Side-chain swaps in a nanobody against a sterol carrier protein

The target, a sterol carrier protein from Bacillaceae: MSIHEKLTRLVEAMNSNPTHLSSLNAFYGFEIKDQEENYSVKFEQNRVELLEELIENTDCTLRLKGKHLEELIDGTLNATSAFMMGKIKVDGDLTLALKLQNILKEYRQ

The starting nanobody: QVQLQESGGGLVQPGGSLRLSCAASGSTSGIIAMGWYRQPPGKQREWVATIFFNAFIHYADSVKGRFAISRDNAKNTVYLQMNDLKPEDTAVYYCNAFNMIDDSWGQGTQVTVSS

Folding the sequences together gives this model.
Amino acid sequence: MSIHEKLTRLVEAMNSNPTHLSSLNAFYGFEIKDQEENYSVKFEQNRVELLEELIENTDCTLRLKGKHLEELIDGTLNATSAFMMGKIKVDGDLTLALKLQNILKEYRQ
Amino acid sequence: QVQLQESGGGLVQPGGSLRLSCAASGSTSGIIAMGWYRQPPGKQREWVATIFFNAFIHYADSVKGRFAISRDNAKNTVYLQMNDLKPEDTAVYYCNAFNMIDDSWGQGTQVTVSS
Repeated sequence: MSIHEKLTRLVEAMNSNPTHLSSLNAFYGFEIKDQEENYSVKFEQNRVELLEELIENTDCTLRLKGKHLEELIDGTLNATSAFMMGKIKVDGDLTLALKLQNILKEYRQ
Repeated sequence: QVQLQESGGGLVQPGGSLRLSCAASGSTSGIIAMGWYRQPPGKQREWVATIFFNAFIHYADSVKGRFAISRDNAKNTVYLQMNDLKPEDTAVYYCNAFNMIDDSWGQGTQVTVSS
């Protein structure tokens, strides 16, 4: 399953049942270094929007390999540990990465 | 509930220094990080610095090398040492405490950098 397909399914699940979004209002960026892909995920007003580009006004941008993003989504990689180990570079507010990790727990299958 | 009390703001000339303090009280045992955010005039609030209680520290690029965040482990108090202040650092500075679920916010302290 591609990164795009994983993100699309995740965003659809969140919009279908937004009860676990915890009133998050934040714009995330994802730079997928080894696949030359960029995404933005906007949490706003209990809704989630996926964009296939890196927008300019992100609150938190994660720069990582695709496998590490998959591991974050699947829960096999801890965001703080990954940042400290250099697997993930975070531009912006690291607590937003932790909030995202906590929300992802509620949408894992 | 966590209550946050900021202090240390004021008026300072460019190149000057200020030290902000934030004391946390109430149900503080669940806090895993504290940090500073600022809201410049007419702009949205932006992240400045975070200290995690495992001692990890992270800064916004615009303040790196000029600002230093620190924590007094015994007092549930964090500090922001602001050096080499510039007019663009003018903002209301807010303390934040994070417990994995919720944020708690202070009321803010004004920092004005002007000639």

The target site combines hydrophobic helix residues (F83, M84, L94 and L98), a strand and loop edge (V90, G92 and D93), and the polar T80, T95, K99 and N102. Numbering is sequential along each chain and follows no antibody scheme. All structures and binding outcomes here are computed, not measured.

At the start, the binder's CDR2 meets the target from F83 to T95, its CDR3 covers T95, L98 and K99, and its framework residues Y37 and W47 rest against target D93. Each round makes swaps in the working design, the best binder so far.

Round 1, N54T/F56M/F98K/D103E, is predicted to bind far worse than the start. The swaps replace the binder's F56 ring, which covers target F83 and M84, and put lysine at binder position 98, near target K99. Lost packing and charge repulsion are plausible causes, but no reliable pose emerges to show them.

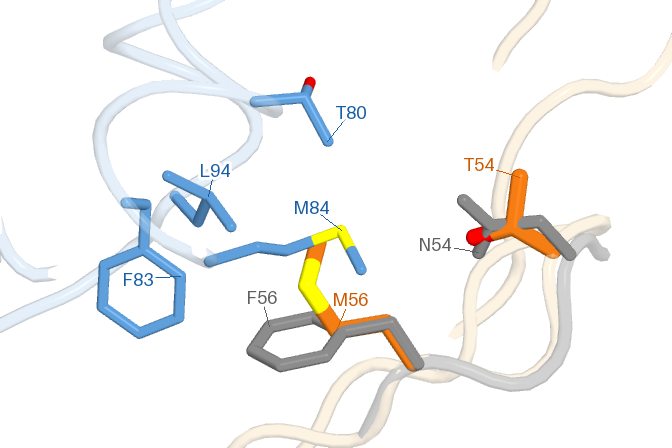
F56M and N54T overlaid on the earlier pose near target F83 and M84, with old side chains gray, new ones orange and target residues blue. These views use one predicted model apiece and draw its polar contacts as dashes; the discussion ignores those that don't recur across predictions.

In round 2, T50A/F56H/F98S/M100Y is also predicted to bind far worse. Binder F56 and F98 become smaller and more polar, probably a poor match for target F83, M84 and L98. The variant cannot be placed with confidence, so its contacts are unknown.

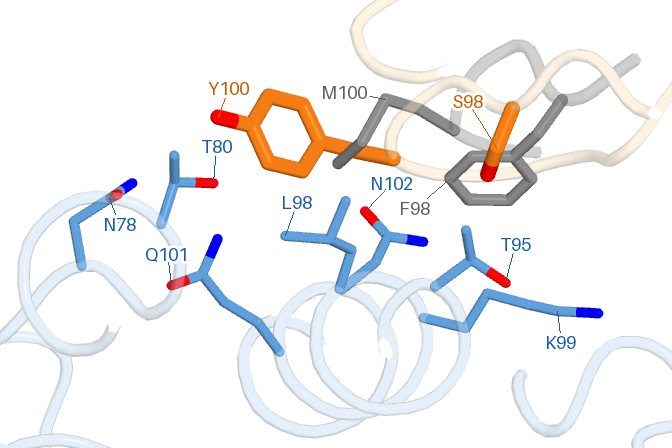
M100Y and F98S near target T95, L98 and K99.

Round 3 makes the single swap F52Q, and predicted binding is far worse. The binder's ring had rested on target L94 and T95. In a shifted pose, glutamine instead touches target F83 and hydrogen-bonds to the V90 backbone. That bond apparently cannot make up for losing hydrophobic cover over L94.

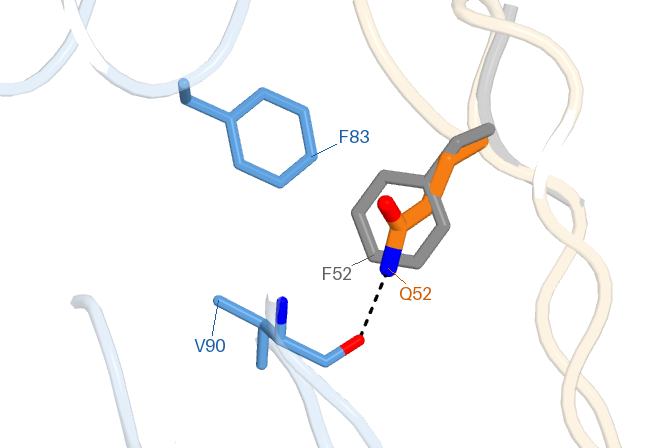
F52Q near target F83 and V90, with the old binder overlaid on the new pose.

With T50D/F52I/F56L/F98L, round 4 is predicted to bind worse. The aliphatic replacements still reach target F83, L94 and L98, but binder M100 loses its hold on the last. Binder D50 gains hydrogen bonds to the target backbone while approaching target D93, where like charges may cancel the benefit.

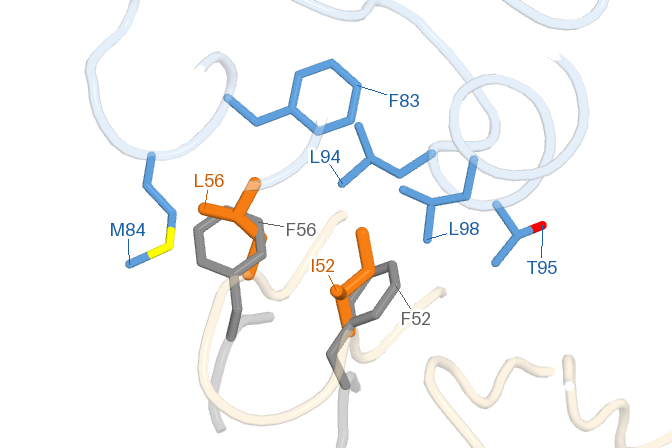
F56L and F52I near target F83, L94 and L98.

Round 5 tries N54R/F56Y/F98T/D103S and is predicted to bind far worse. Threonine offers less surface than binder F98, and serine cannot reproduce the salt bridge from binder D103 to target K99. Either loss could matter, though the modelled complex is too uncertain to tell.

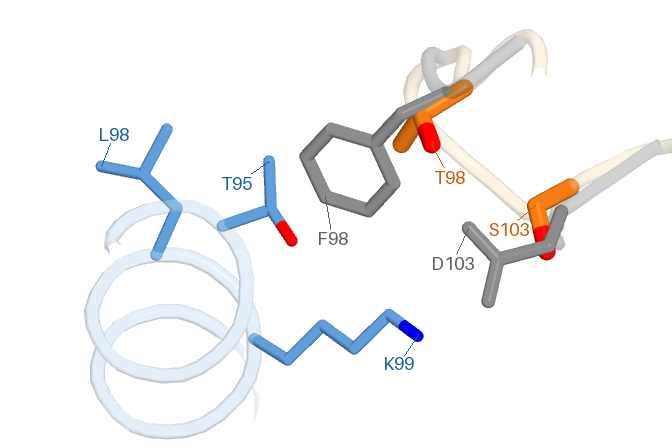
F98T and D103S overlaid on the earlier pose near target T95, L98 and K99.

Round 6, A33L in CDR1, is predicted to bind better and becomes the working design. Alanine only grazes target T95, and leucine only grazes T95 and L98. Nearby, however, binder F52 trades target T95 for M84, and binder H58 reaches target L94. The larger side chain may help by adjusting how its neighbours fit.

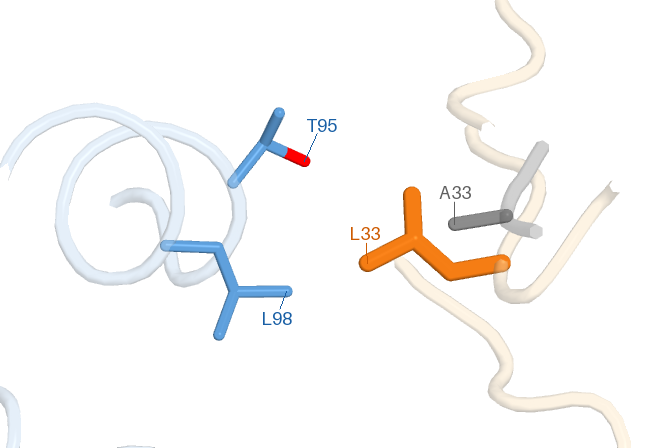
A33L near target T95 and L98.

Round 7 adds F52L/F56M/F98Y/D102G, which is predicted to bind better and is carried forward. Binder Y98 keeps the ring's contacts with target T95, L98 and K99 and adds a hydrogen bond to target N102. Binder L52 lies against target F83 and L94, binder M56 against M84, and binder L33 now settles onto L94, T95 and L98. Binder position 102 has no lasting contact before or after. The new bond and closer packing may both contribute, but no swap is isolated.

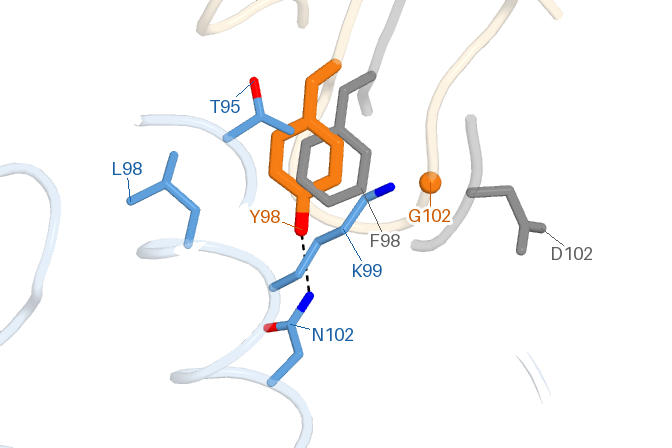
F98Y and D102G with target T95, L98, K99 and N102.

For L33D/F53Y/Y98I/D103E in round 8, the prediction is far worse binding. Binder positions 33 and 98 leave the patch around target L98, and the nanobody docks differently, near target S22 to N25. The cost of burying aspartate on a hydrophobic surface may help drive the move.

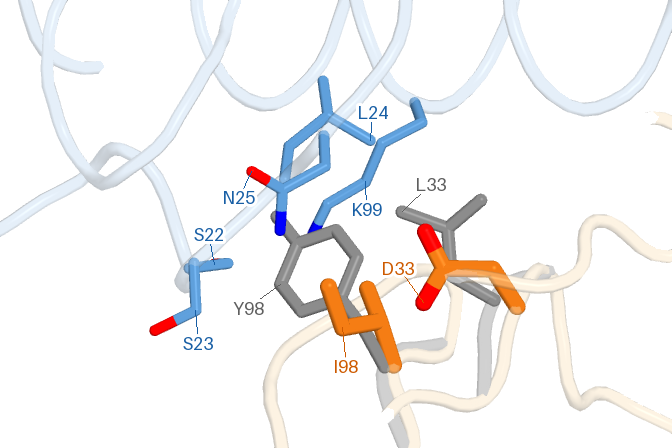
Y98I and L33D near target S22 to N25, with the old binder overlaid on the new pose.

Round 9 tests D103E alone, and it is predicted to bind worse. Glutamate keeps the salt bridge to target K99 and also lies against that lysine, so the contacts do not explain the decline.

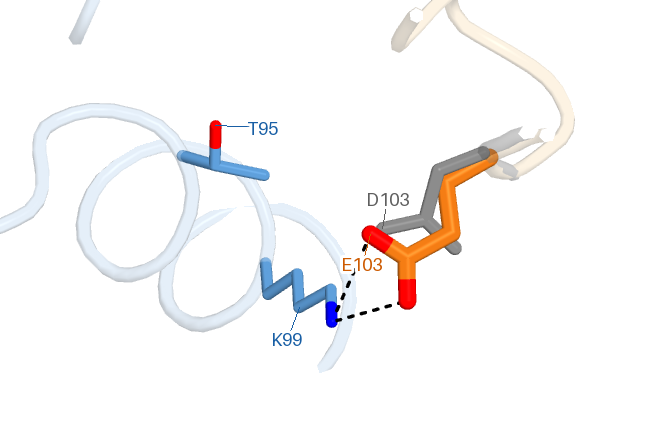
D103E near target T95 and K99.

In round 10, F53P/I57T/M100D/D103E is predicted to bind better and becomes the working design. Binder P53 and D100 give up their predecessors' packing on target M84 and L98, while binder T57 stays off the interface and E103 keeps the salt bridge. Elsewhere, binder I32, L52 and H58 gain contact with target L98, M84 and F83, respectively. Since D103E alone is unfavorable, the gain probably depends on the other swaps, perhaps through this repacking.

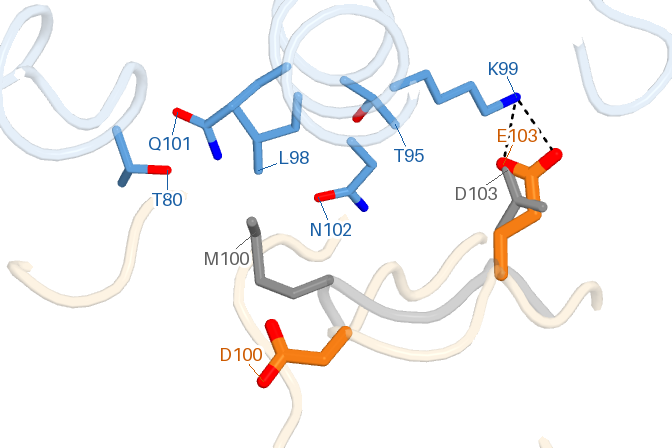
D103E and M100D near target L98, K99 and N102.

Round 11 alters CDR2 with L52V/P53L/N54L/H58S and is predicted to bind far worse. The shorter valine hardly reaches target F83, M84 and L94, all of which binder L52 covers. Binder S58 keeps the hydrogen bond to target G92 but loses V90 and F83, and binder L54 leaves M84. The loop seems to underfill its part of the site.

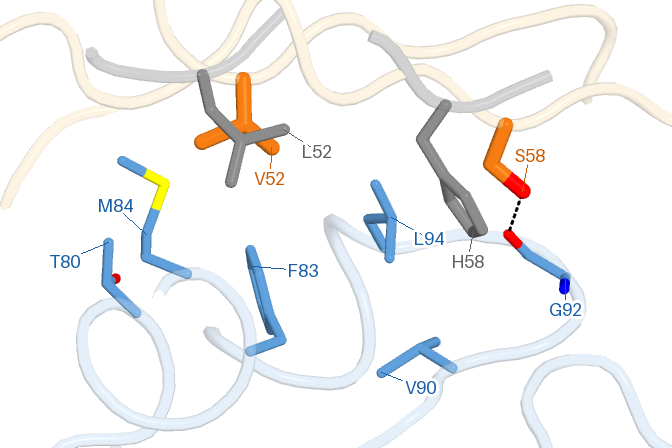
H58S and L52V near target F83, V90, G92 and L94.

H58Y, the only swap in round 12, is predicted to bind far worse. Histidine touches target F83 and hydrogen-bonds to the V90 and G92 backbone, whereas tyrosine only rests on target L94. Binder L52 and M56 also lose F83. Histidine's compact ring, with nitrogens that can donate or accept hydrogen bonds, likely suits this edge in a way the longer phenol cannot.

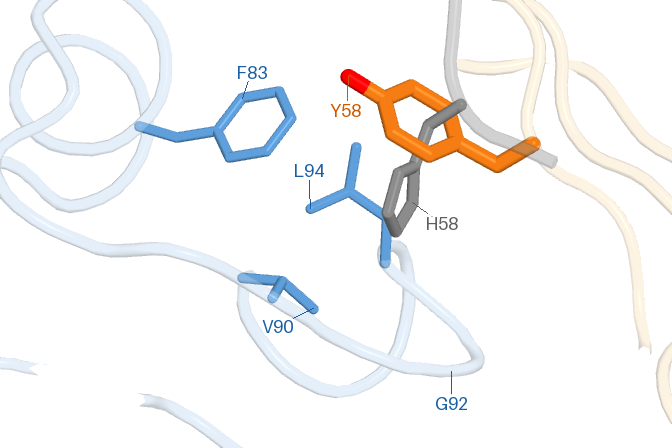
H58Y near target F83, V90, G92 and L94.

Round 13 brings P53S/N54S/M56G/H58R, again with far worse predicted binding. Binder R58 preserves the backbone bonds to target V90 and G92 but trades F83 for L94, and glycine removes the binder's M56 packing on target F83 and M84. Those hydrogen bonds appear insufficient without the surrounding hydrophobic contact.

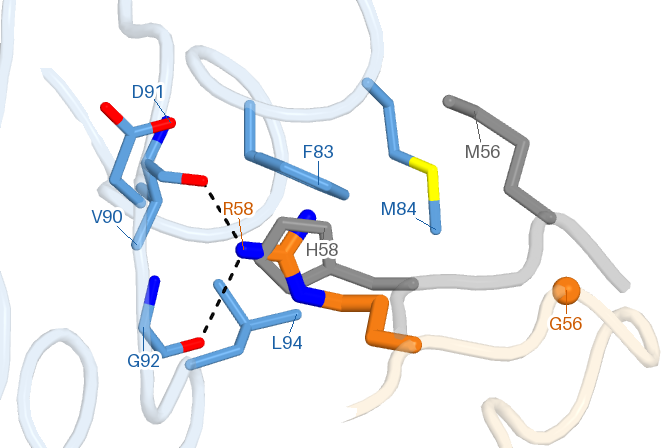
H58R and M56G near target F83, M84, V90 and G92.

The round 14 variant, L33D/L52F/P53Q/Y98R, is predicted to bind far worse. It yields no dependable pose. A likely difficulty is that charges replace binder L33 and Y98, which both cover target L98, and the arginine would also sit near target K99.

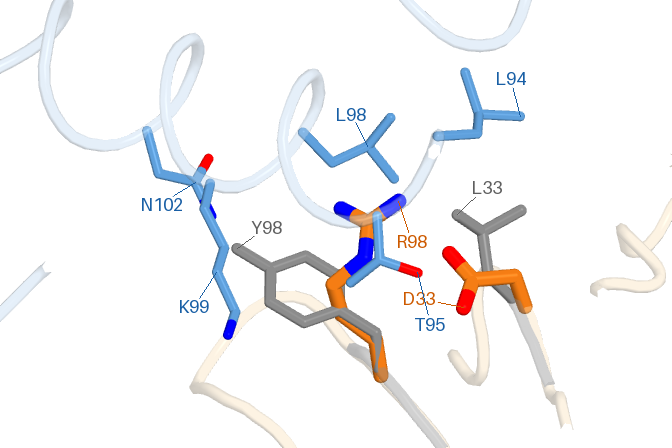
Y98R and L33D overlaid on the earlier pose near target L94, L98 and K99.

Round 15, I32T/L52I/P53S/N54L, is predicted to bind worse. Binder T32 still meets target L98, but binder I52 retains only target L94, and binder position 54 loses M84. Isoleucine matches leucine in size, so shape may matter at position 52, although the other swaps blur the comparison.

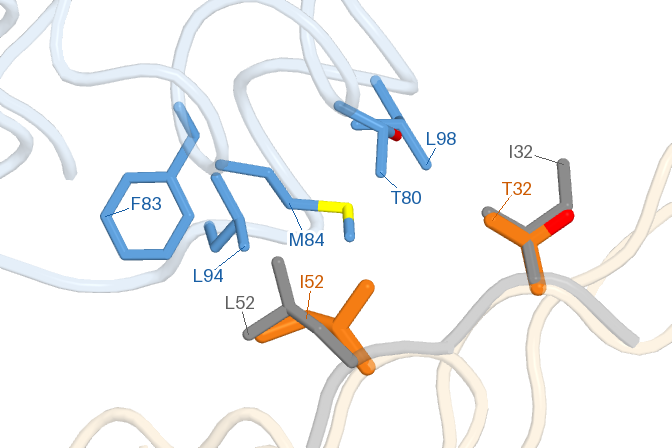
L52I and I32T near target F83, M84, L94 and L98.

Predicted binding is also worse for I32V/L52A/N54R/Y98F in round 16. Binder V32 and R54 maintain contact with target L98 and M84, respectively. Alanine, however, gives up nearly all the packing of binder L52, and phenylalanine lacks the hydroxyl for bonding to target N102. Either loss could account for the decline.

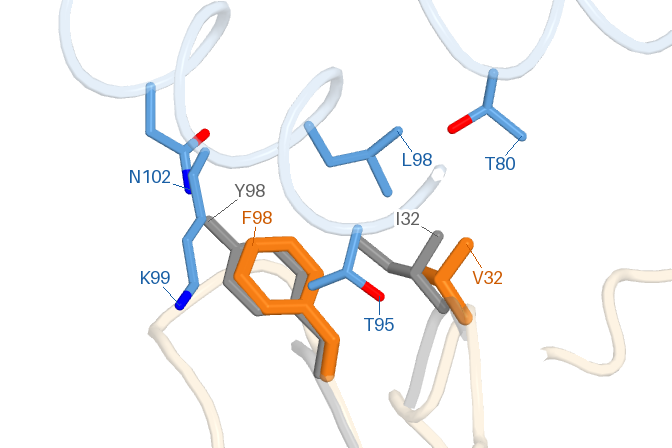
Y98F and I32V near target T80, L98 and N102.

Round 17 introduces I32E/L33T/Y98W/E103Q and is predicted to bind far worse. Binder positions 32, 33 and 98 all stop packing against target L98, tryptophan makes no bond to target N102, and neutral glutamine loses the salt bridge to target K99. These combined losses probably undermine this side of the interface.

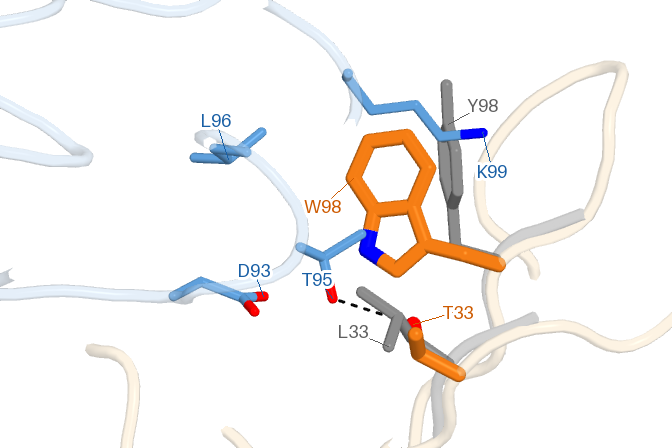
Y98W and L33T near target T95 and K99, with the old binder overlaid on the new pose.

In round 18, I32V/L52V/H58F/Y98L is predicted to bind far worse. Both valines make only glancing contact. Binder F58 covers target F83 and L94 but cannot form histidine's hydrogen bonds, and the new leucine keeps only target L98 among tyrosine's partners. Hydrophobicity seems a poor substitute for reach and well-placed polar atoms.

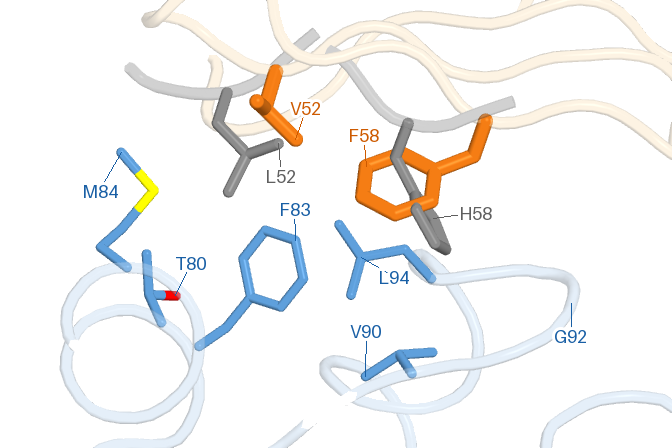
H58F and L52V near target F83, V90, G92 and L94.

The best design overall is that of round 10, which carries A33L/F52L/F53P/F56M/I57T/F98Y/M100D/D102G/D103E. It is predicted to bind far better than the start, with a confidently modelled interface.

Its sequence: QVQLQESGGGLVQPGGSLRLSCAASGSTSGIILMGWYRQPPGKQREWVATILPNAMTHYADSVKGRFAISRDNAKNTVYLQMNDLKPEDTAVYYCNAYNDIGESWGQGTQVTVSS

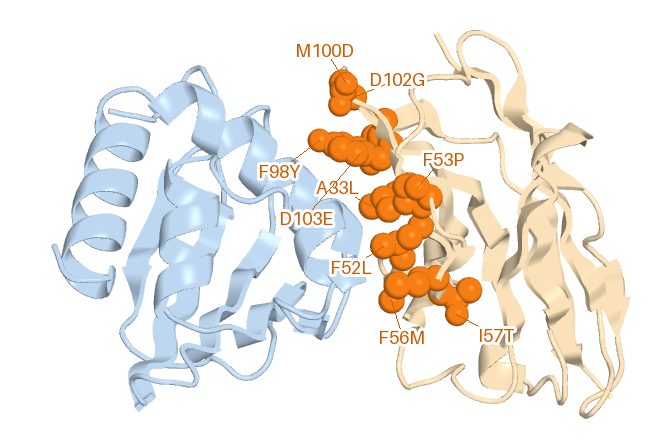
The final complex, with the target pale blue, the binder pale orange and side chains that differ from the start as orange spheres.

Against this target, the predictions favor well-fitted hydrophobic cover: binder L52 and M56 over target F83 and M84, and binder I32 and L33 around target L98, with L33 and L52 sharing target L94. Of these, only L33 is shown to help as a lone swap. At the edges, they favor binder H58 bonded to the target's V90 and G92 backbone, binder Y98 reaching target N102, and an acid at binder position 103 for target K99, where aspartate does better in the direct comparison. The binder's Y37 and W47 contact target D93 in both the starting and final designs, but are never varied.

The predictions disfavor glutamine at binder position 52 and tyrosine at 58. Less directly, through combined swaps, they also argue against short or beta-branched side chains at 52, other replacements of H58, glycine at 56, charges at 32, 33 or 98, and losing the aromatic ring at 98.